Target, a probable quinone oxidoreductase: MLKGMTVQFLVRRLFKVEPGHTVLVHAAAGGVGSILCQWANSLGATVIGTVSTKEKAAQAKDDGCHHIIIYKEEDFVTRVNEITSGTGVDVVYDSVGKDTFQGSLACLKARGYMVSFGQSSGTPDPLPLSALAVKSLFLTRPSLFHYTTTRDELLEAAGEVFANIALGVLKVRVNHTYPLSQAAQAHTDLESRKTSGSVVLIP

Starting minibinder, 73 residues: GVDIFYPQLMRVFMQYDDPSLILKGIQKVRKNLIKYVKENADYFKDPDQRKDARDMRRMLDKMISMLEKILAQ

In silico complex, binder last:
């Protein structure tokens, strides 16, 4: 649920995804990445996803990725350039950070959005403002907590996730289960990247 | 204040993806809110604090209603 609320603000509020947009989703088979692909696809975007393995590529395709890049087999900047015929993408959703940050900037159209919302590979190096000026780029490091500061914002975020689950836009994937009293262990397992998809707690 | 229930609600959303489990979690947060208001009745004589508690409860009730409709289908 929390991951769905993150995607809600990423595609509905921070950058309003619409038909005709092309989006790049790093870690497209991850918990947030899977929901990003499904939701962005439902909004009519062309979705490019990066994954580490062929198994993850199959999942990303099922989640609505139109183009899948296995980054261990090919350079994602080169592939995005080929896929977009040199124009680039409208937005990059980057949960990876250090390893992908510079390449992500290179993938953007003029006036494109660099959305750095996670750093699973570490913190990106400092960026001079001149790097944004090359294509008049937008850069943001968002937090769900700043997008759910009011009760109306929180209700909107949760309500849109509930609605898209009901419509079949978002698939609930059950990979692990935890008793409610073990919420801290569930958080630790997600951070260690030992799980794919979402964690579900049983009463 | 009632802002202590924001982390509890976020923990429910972190822990669950199943609408039925989310509903149970939100109902627990709502129950805890009502208990907290009763146990701190003097604090909630303040009109601003009382309004804040009512707004929190209304939000939770709307989420519960949405999930009950989804699960009834």
């Amino acid at each position: 649920m929390l991951k769905g609320m993150t995607v809600q603000f990423l595609v509905r509020r921070l950058f309003k995804v619409e038909p005709g947009h092309t989006v790049l989703v790093h870690a497209a088979a991850g918990g947030v990445g899977s929901i990003l692909c499904q939701w962005a696809n439902s909004l009519g975007a062309t979705v490019i996803g990066t994954v580490s393995t062929k198994e993850k590529a199959a999942q990303a395709k099922d989640d609505g990725c139109h183009h899948i890049i296995i980054y261990k087999e090919e350079d994602f900047v080169t592939r995005v350039n080929e896929i977009t015929s040199g124009t680039g993408v409208d937005v990059v959703y980057d949960s990876v950070g250090k390893d992908t940050f510079q390449g992500s900037l290179a993938c953007l159209k003029a006036r494109g959005y660099m959305v750095s919302f996670g750093q699973s590979s570490g913190t990106p190096d400092p960026l001079p403002l001149s790097a944004l000026a090359v294509k008049s780029l937008f850069l943001t490091r968002p937090s769900l907590f700043h997008y759910t500061t009011t009760r109306d914002e929180l209700l909107e975020a949760a309500g849109e996730v509930f609605a898209n689950i009901a419509l079949g836009v978002l698939k609930v994937r059950v990979n692990h289960t935890y008793p409610l009293s073990q919420a801290a262990q569930a958080h630790t397992d997600l951070e260690s990247r030992k799980t794919s998809g979402s964690v579900v707690l049983i009463p | 204040g009632v802002d202590i229930f924001y982390p509890q609600l976020m923990r429910v959303f972190m822990q669950y993806d199943d609408p039925s489990l989310i509903l149970k979690g939100i109902q627990k947060v709502r129950k805890n809110l009502i208990k907290y208001v009763k146990e701190n009745a003097d604090y909630f004589k303040d009109p601003d604090q009382r309004k804040d508690a009512r707004d929190m409860r209304r939000m939770l009730d709307k989420m519960i209603s949405m999930l009950e409709k989804i699960l009834a289908q």

The site combined the target's N-terminal Met1, Leu2 and Met5 with a largely hydrophobic helical face running from Arg151 through Leu154, Leu155 and Phe162 to Ala166, with Thr148 in a neighboring loop. The binder covered it mainly with helix 1, the following loop and helix 4. All structures and binding effects described here were computed, and none has been checked by experiment.

The first mutant, Phe13Ser/Ile26Leu, had far lower predicted affinity than the starting design and no reliable pose. Binder Phe13, in helix 1, had packed against target Met1, Leu2, Met5 and Ala158 while hydrogen bonding backbone to backbone with Met1 and Leu2. Serine is too small and polar to fill that space, a likelier cause than the change in helix 2, where Ile26 only grazed target Phe162.

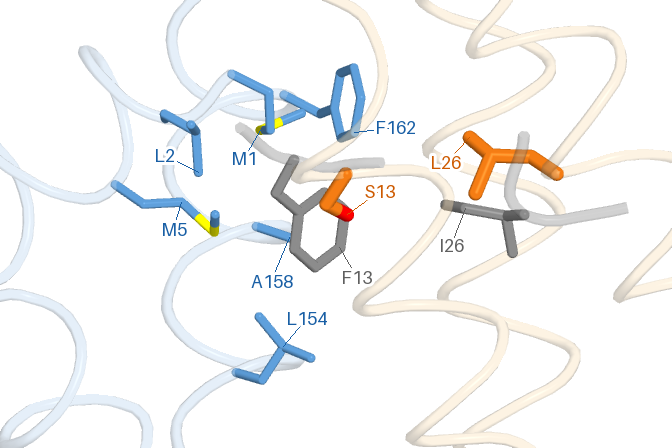
Phe13Ser/Ile26Leu near target Met1, Leu2, Met5 and Phe162, with old side chains gray, new ones orange and target residues blue. Each close-up shows one of several predicted models, with close polar atoms joined by dashes; only those that persist from model to model count as bonds in the text.

With Met10Val/Phe13Ile, the modelled interface deteriorated sharply, leaving no trustworthy placement. Binder Met10 had rested on target Phe145. Both replacements were hydrophobic but smaller and β-branched, suggesting that helix 1 needed reach and shape as well as nonpolar character.

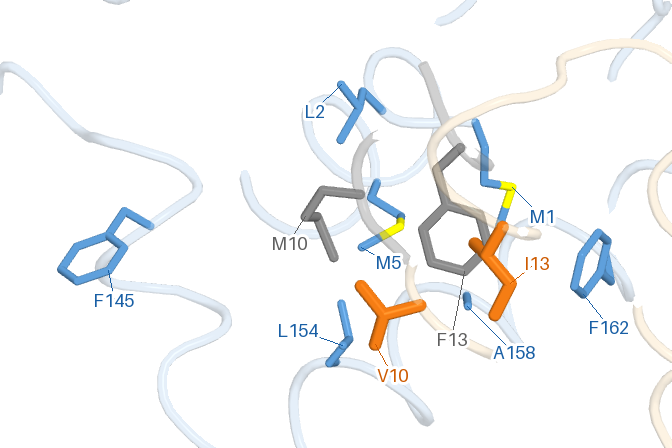
Met10Val/Phe13Ile beside target Met1, Leu2, Met5 and Phe145.

Tyr16Gln/Asp17Asn was computed to be highly unfavorable, and its pose was uncertain. Both binder loop residues had hydrogen bonded to the backbone of target Met1, Tyr16 through its own backbone. Asparagine keeps aspartate's size but drops its charge, which may matter next to a positively charged N-terminus.

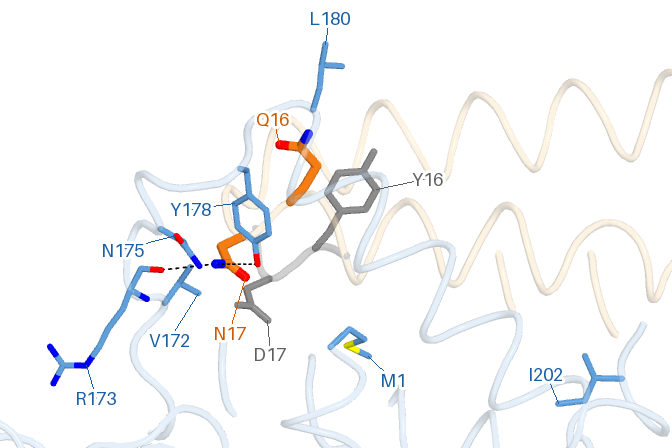
Tyr16Gln/Asp17Asn with target Met1, Val172 and Arg173.

Computed binding went down steeply for Tyr6Phe/Leu9Arg, which could not be placed reliably. In helix 1, Tyr6 had packed on target Phe145 and Leu154 and hydrogen bonded to Thr148, while Leu9 brushed Leu154. The mutant removed a hydroxyl and put a charge beside a hydrophobic surface, and either could have been costly.

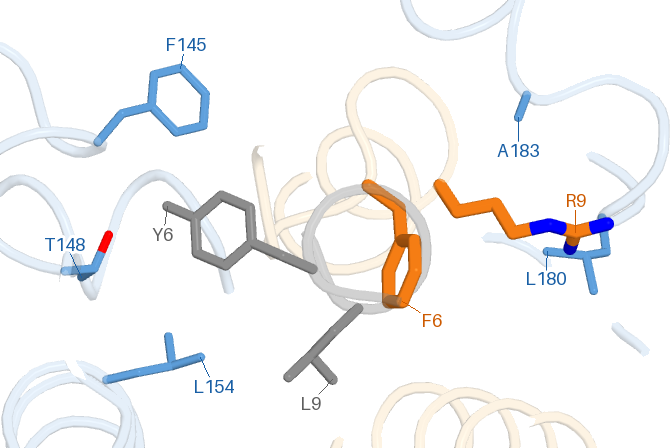
Tyr6Phe/Leu9Arg laid onto the earlier pose, near target Phe145, Thr148 and Leu154.

Leu9Phe/Asp17Glu made the modelled interaction much weaker, with no dependable pose. Glutamate kept the loop's charge, but its extra carbon may have overshot the backbone of target Met1. Alternatively, a ring at binder position 9 may have crowded helix 1.

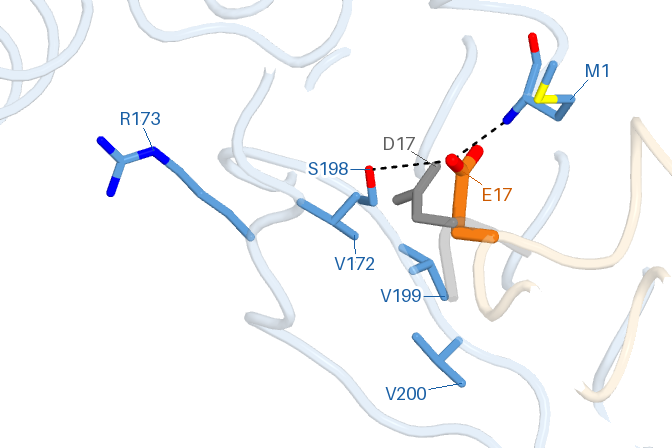
Asp17Glu near target Met1, Val172 and Arg173.

For Ile22Phe/Met63Ile, predicted affinity was far lower and the binding mode unresolved. Binder Ile22 in helix 2 had touched target Met1 and Phe162, and Met63 in helix 4 had spanned Leu154, Leu155 and Phe162. Enlarging one and replacing the other's flexible chain with a branched one plausibly spoiled their fit around Phe162.

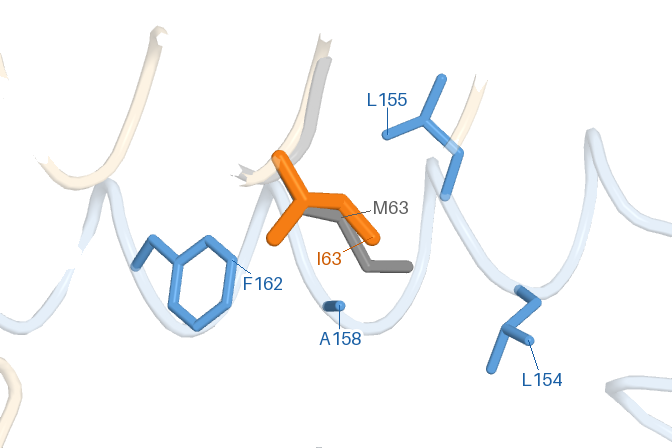
Met63Ile laid onto the earlier pose, facing target Leu154, Leu155, Ala158 and Phe162.

Tyr16Trp/Asp17Ala caused a large deterioration of the modelled interface, and no convincing pose emerged. Alanine has no side-chain group that could hydrogen bond to target Met1, and the bulkier tryptophan may have distorted the binder loop.

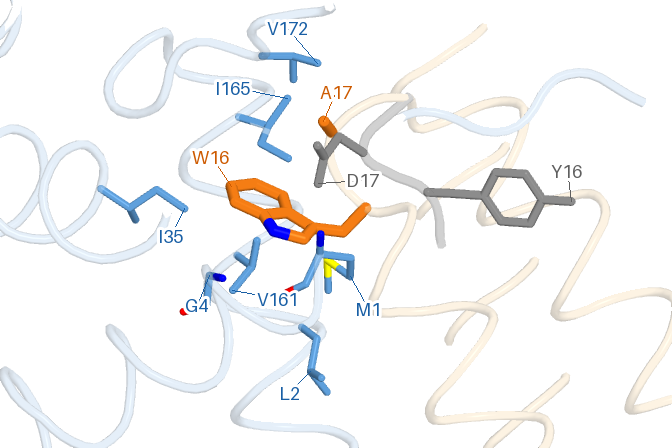
Tyr16Trp/Asp17Ala laid onto the earlier pose, near target Met1, Leu2 and Val172.

Leu9Phe/Leu67Ile was likewise computed to be very unfavorable, without a credible pose. Binder Leu67 had packed on target Phe162 from helix 4, and isoleucine moves the branch toward the backbone. Leu9Phe had now appeared in two large predicted losses, making it suspect, though it was never tested alone.

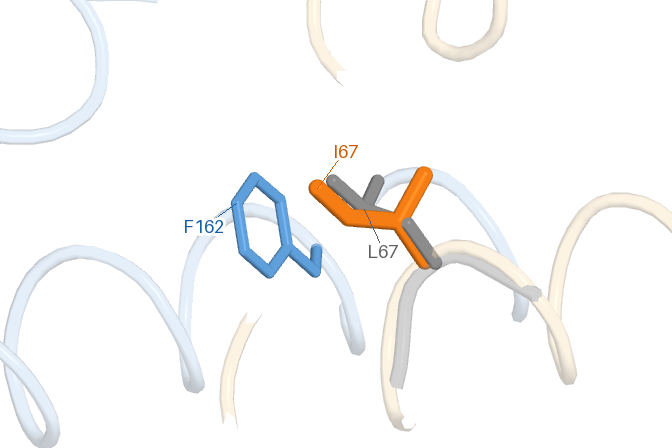
Leu67Ile laid onto the earlier pose, beside target Phe162.

Met14Glu/Asp55Glu raised predicted affinity and replaced the starting design as the running best. In helix 1, Glu14 kept methionine's contact with target Leu2 but lost that with His187. In helix 4, Asp55 had hardly reached target Arg151, whereas the longer Glu55 formed a salt bridge, a plausible source of the gain. Binder Tyr6 also gave up its hydrogen bond to Thr148 to bond with and pack on Arg151.

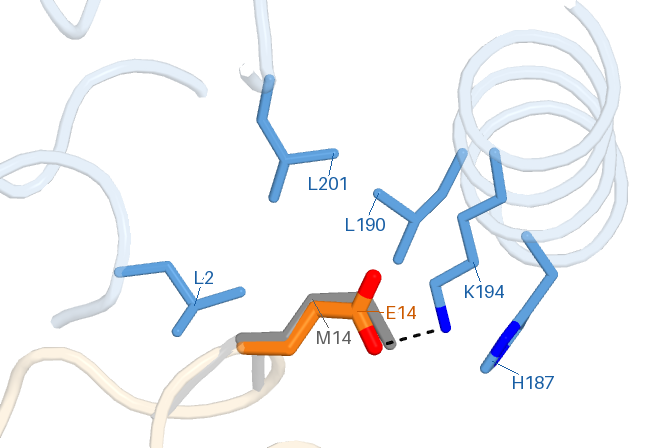
Met14Glu with target Leu2, His187 and Lys194.

Adding Asp18Glu/Pro19Leu improved the modelled interface, and this mutant became the running best. Binder loop position 18 had no lasting target contact in either form. In helix 2, Pro19 had only skimmed target Val172, but Leu19 packed on Phe162 and Ile165, so added hydrophobic burial probably helped. The pose shifted: binder Tyr6 returned from Arg151 to Thr148, Met66 left Gly159, and Glu55 was now barely in reach of Arg151.

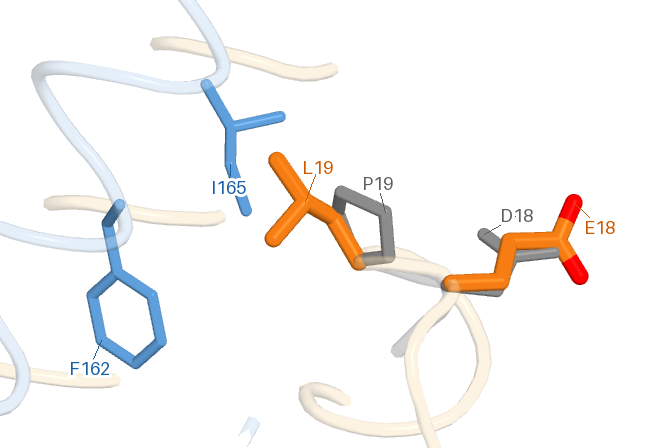
Asp18Glu/Pro19Leu near target Phe162 and Ile165, with the old binder laid onto the new pose.

Leu19Ile/Asp52Glu lowered computed binding relative to that design. Binder Ile19 kept target Ile165 but lost Phe162, suggesting that leucine's shape bridged them better. Glu52, in helix 4, preserved the salt bridge to target Arg151, and Glu55 came to pack on that arginine. However, the shifted binder lost the salt bridge from its Asp3 to Arg151 and the bond from its Tyr6 to Thr148.

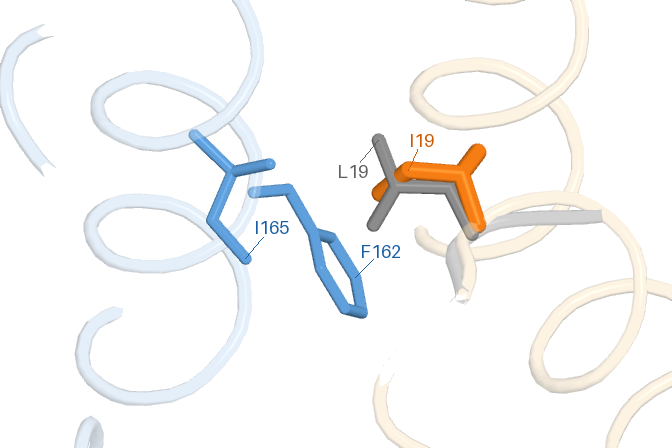
Leu19Ile beside target Phe162 and Ile165, with the old binder laid onto the new pose.

The modelled interaction became much weaker with Tyr6Glu/Glu14Gln, and the pose was no longer reliable. Binder Tyr6 had packed on target Leu154 and hydrogen bonded to Thr148, including its backbone. Glutamate offers less nonpolar surface and cannot donate to a backbone carbonyl. Removing the charge from Glu14, which lay on target Leu2, may also have contributed.

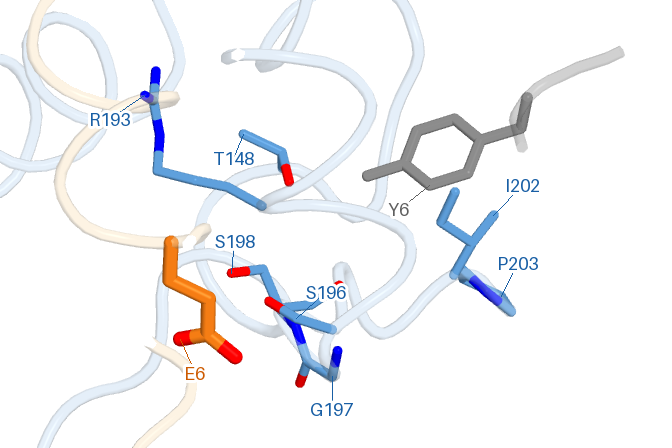
Tyr6Glu laid onto the earlier pose, with target Thr148, Arg193 and Ser196.

Glu55Trp/Met56Tyr left predicted affinity essentially unchanged and was not kept. Trp55 made only glancing contact with target Arg151, as Glu55 had, and Tyr56 packed on it much like methionine. In a shifted pose, binder Tyr6, Leu9 and Met63 gained target Phe145, Leu154 and Ala158, respectively, while Met66 lost Phe162. This part of helix 4 apparently accommodated aromatic bulk without net benefit.

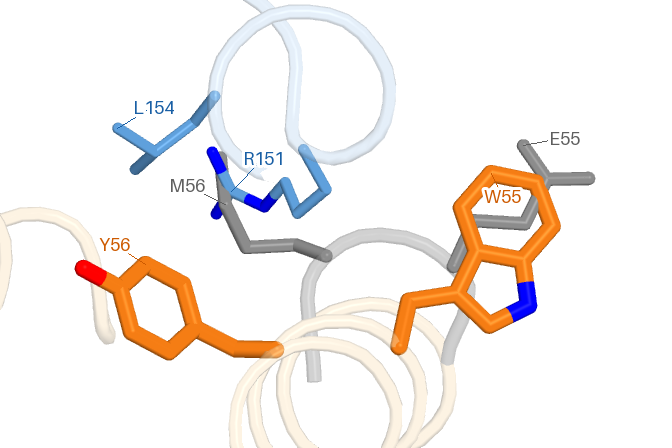
Glu55Trp/Met56Tyr near target Arg151 and Leu154.

Phe13Ile/Asp17Ser sent computed binding far below that of the running best. Binder Ile13 retained only target Met1, losing Leu2, Met5, Ala158 and the backbone bond to Leu2. Ser17 lay against target Val172 instead of bonding to Met1. As the binder moved, its Tyr6 switched from Thr148 to Arg151 and its Met66 left Phe162. The weakened hold on the target's N-terminus was the likely cause.

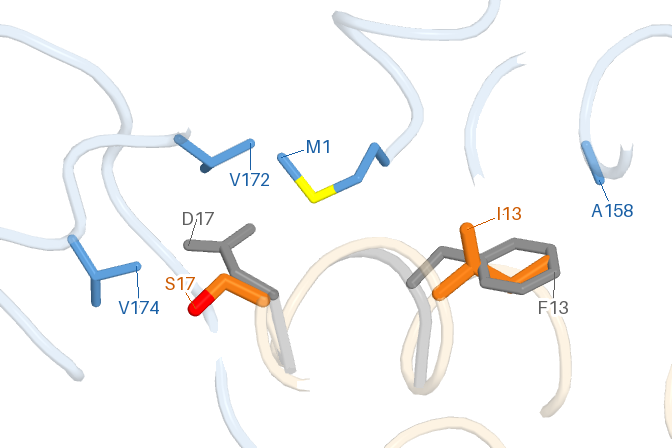
Phe13Ile/Asp17Ser near target Met1, Ala158 and Val172, with the old binder laid onto the new pose.

With Glu55Tyr/Met59Arg, the modelled interface deteriorated. Binder Tyr55 gained a hydrogen bond to target Asp152 and packing on Leu155. But where Met59 had covered target Arg151, Leu154 and Leu155 from helix 4, Arg59 kept only Leu155, perhaps repelled by Arg151. In the altered pose, binder Phe13 lost target Leu2 and Tyr6 lost its bond to Thr148, which new packing elsewhere apparently did not offset.

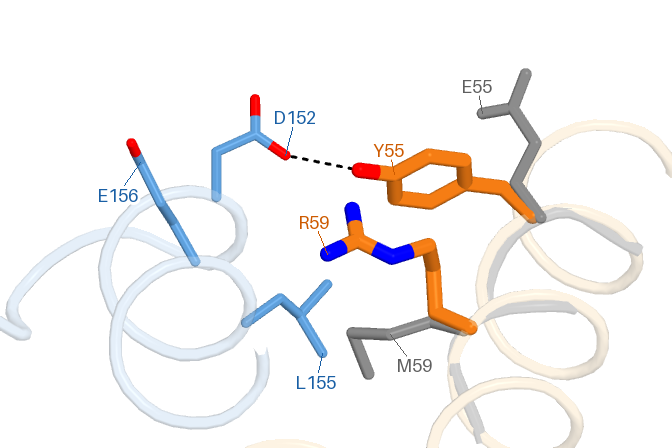
Glu55Tyr/Met59Arg by target Asp152, Leu155 and Glu156, with the old binder laid onto the new pose.

Predicted affinity was also lower for Lys62Ile/Leu67Val. The pose shifted, yet both helix 4 positions kept their partners, Ile62 on target Leu155 and Val67 on Phe162. The contacts did not explain the loss, although β-branched residues generally suit helices less well.

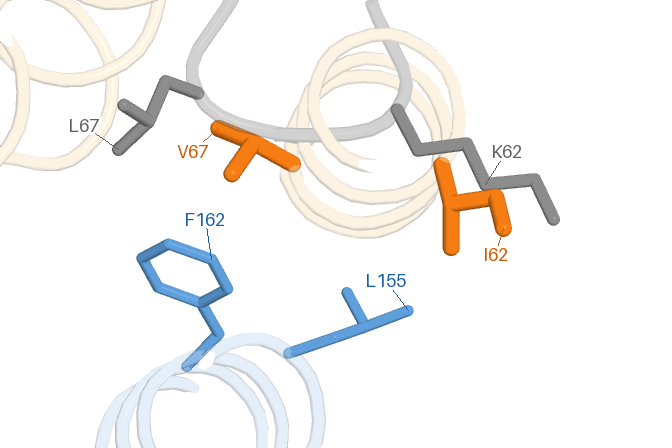
Lys62Ile/Leu67Val against target Leu155 and Phe162.

Met59Ile/Leu67Glu was computed to be strongly unfavorable and yielded no reliable pose. Isoleucine lacks the reach with which binder Met59 had spanned target Arg151, Leu154 and Leu155, and Glu67 put a carboxylate where leucine had met Phe162. Either could have disrupted the hydrophobic face of helix 4.

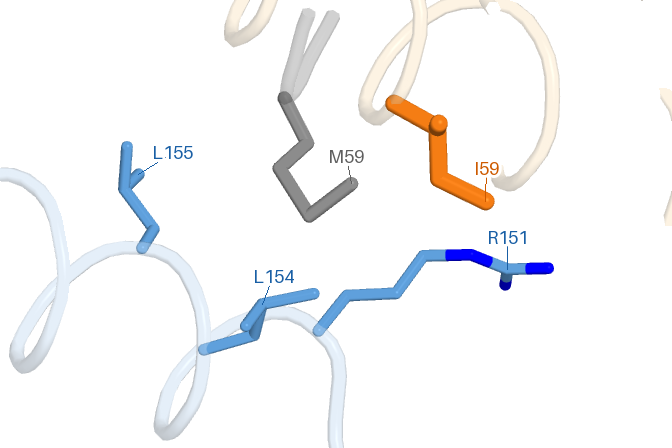
Met59Ile laid onto the earlier pose, facing target Arg151, Leu154 and Leu155.

Tyr6Lys/Ile22Val strengthened the modelled interaction and became the running best. Binder Lys6 kept the hydrogen bond to the backbone of target Thr148 and the packing on Leu154, though tyrosine's other bond to Thr148 disappeared. Lysine's long stem and donor tip could evidently stand in for the phenol. Val22 stayed on target Phe162 but left Met1. The contacts did not explain the gain, which may have come from the accompanying shift in pose.

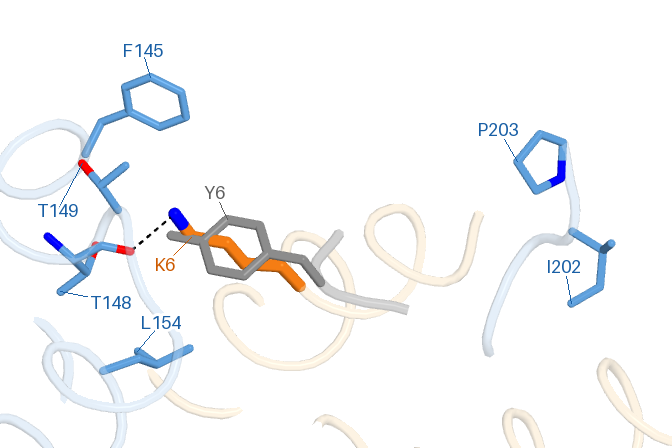
Tyr6Lys with target Phe145, Thr148 and Leu154.

That mutant was the overall best, with a confidently modelled interface and far higher predicted affinity than the starting design. It carried Tyr6Lys/Met14Glu/Asp18Glu/Pro19Leu/Ile22Val/Asp55Glu.

Final sequence: GVDIFKPQLMRVFEQYDELSLVLKGIQKVRKNLIKYVKENADYFKDPDQRKDAREMRRMLDKMISMLEKILAQ

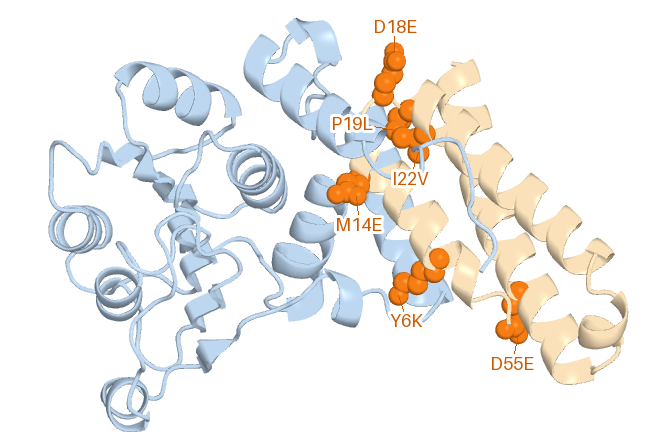
The final complex, with the target pale blue, the binder pale orange and side chains that differ from the start as orange spheres.

Because edits came in pairs, the preferences at single positions remain inferences. At the target's N-terminus, the predictions favored binder Phe13 filling the space among Met1, Leu2, Met5 and Ala158, with the Tyr16 backbone and Asp17 hydrogen bonding to Met1. Every mutant that replaced Phe13 or Asp17 suffered a large predicted loss. Near target Thr148 and Leu154, they favored a long hydrogen-bond donor at binder position 6, such as lysine or tyrosine, with leucine retained at position 9.

Along the target helix, the predictions favored flexible methionines at binder positions 59 and 63 over Leu154 and Leu155, and a hydrophobic cluster of Leu19, Val22, Met66, Leu67 and Ile70 around Phe162. Target Arg151 was met by the carboxylates of binder Asp3 and Asp52, while positions 55 and 56 tolerated aromatics. The changes the predictions suggest avoiding are a charge at binder position 59 or 67, an acid at 6, added bulk at 9 or 22, and β-branched replacements at 13, 19, 59, 63 or 67.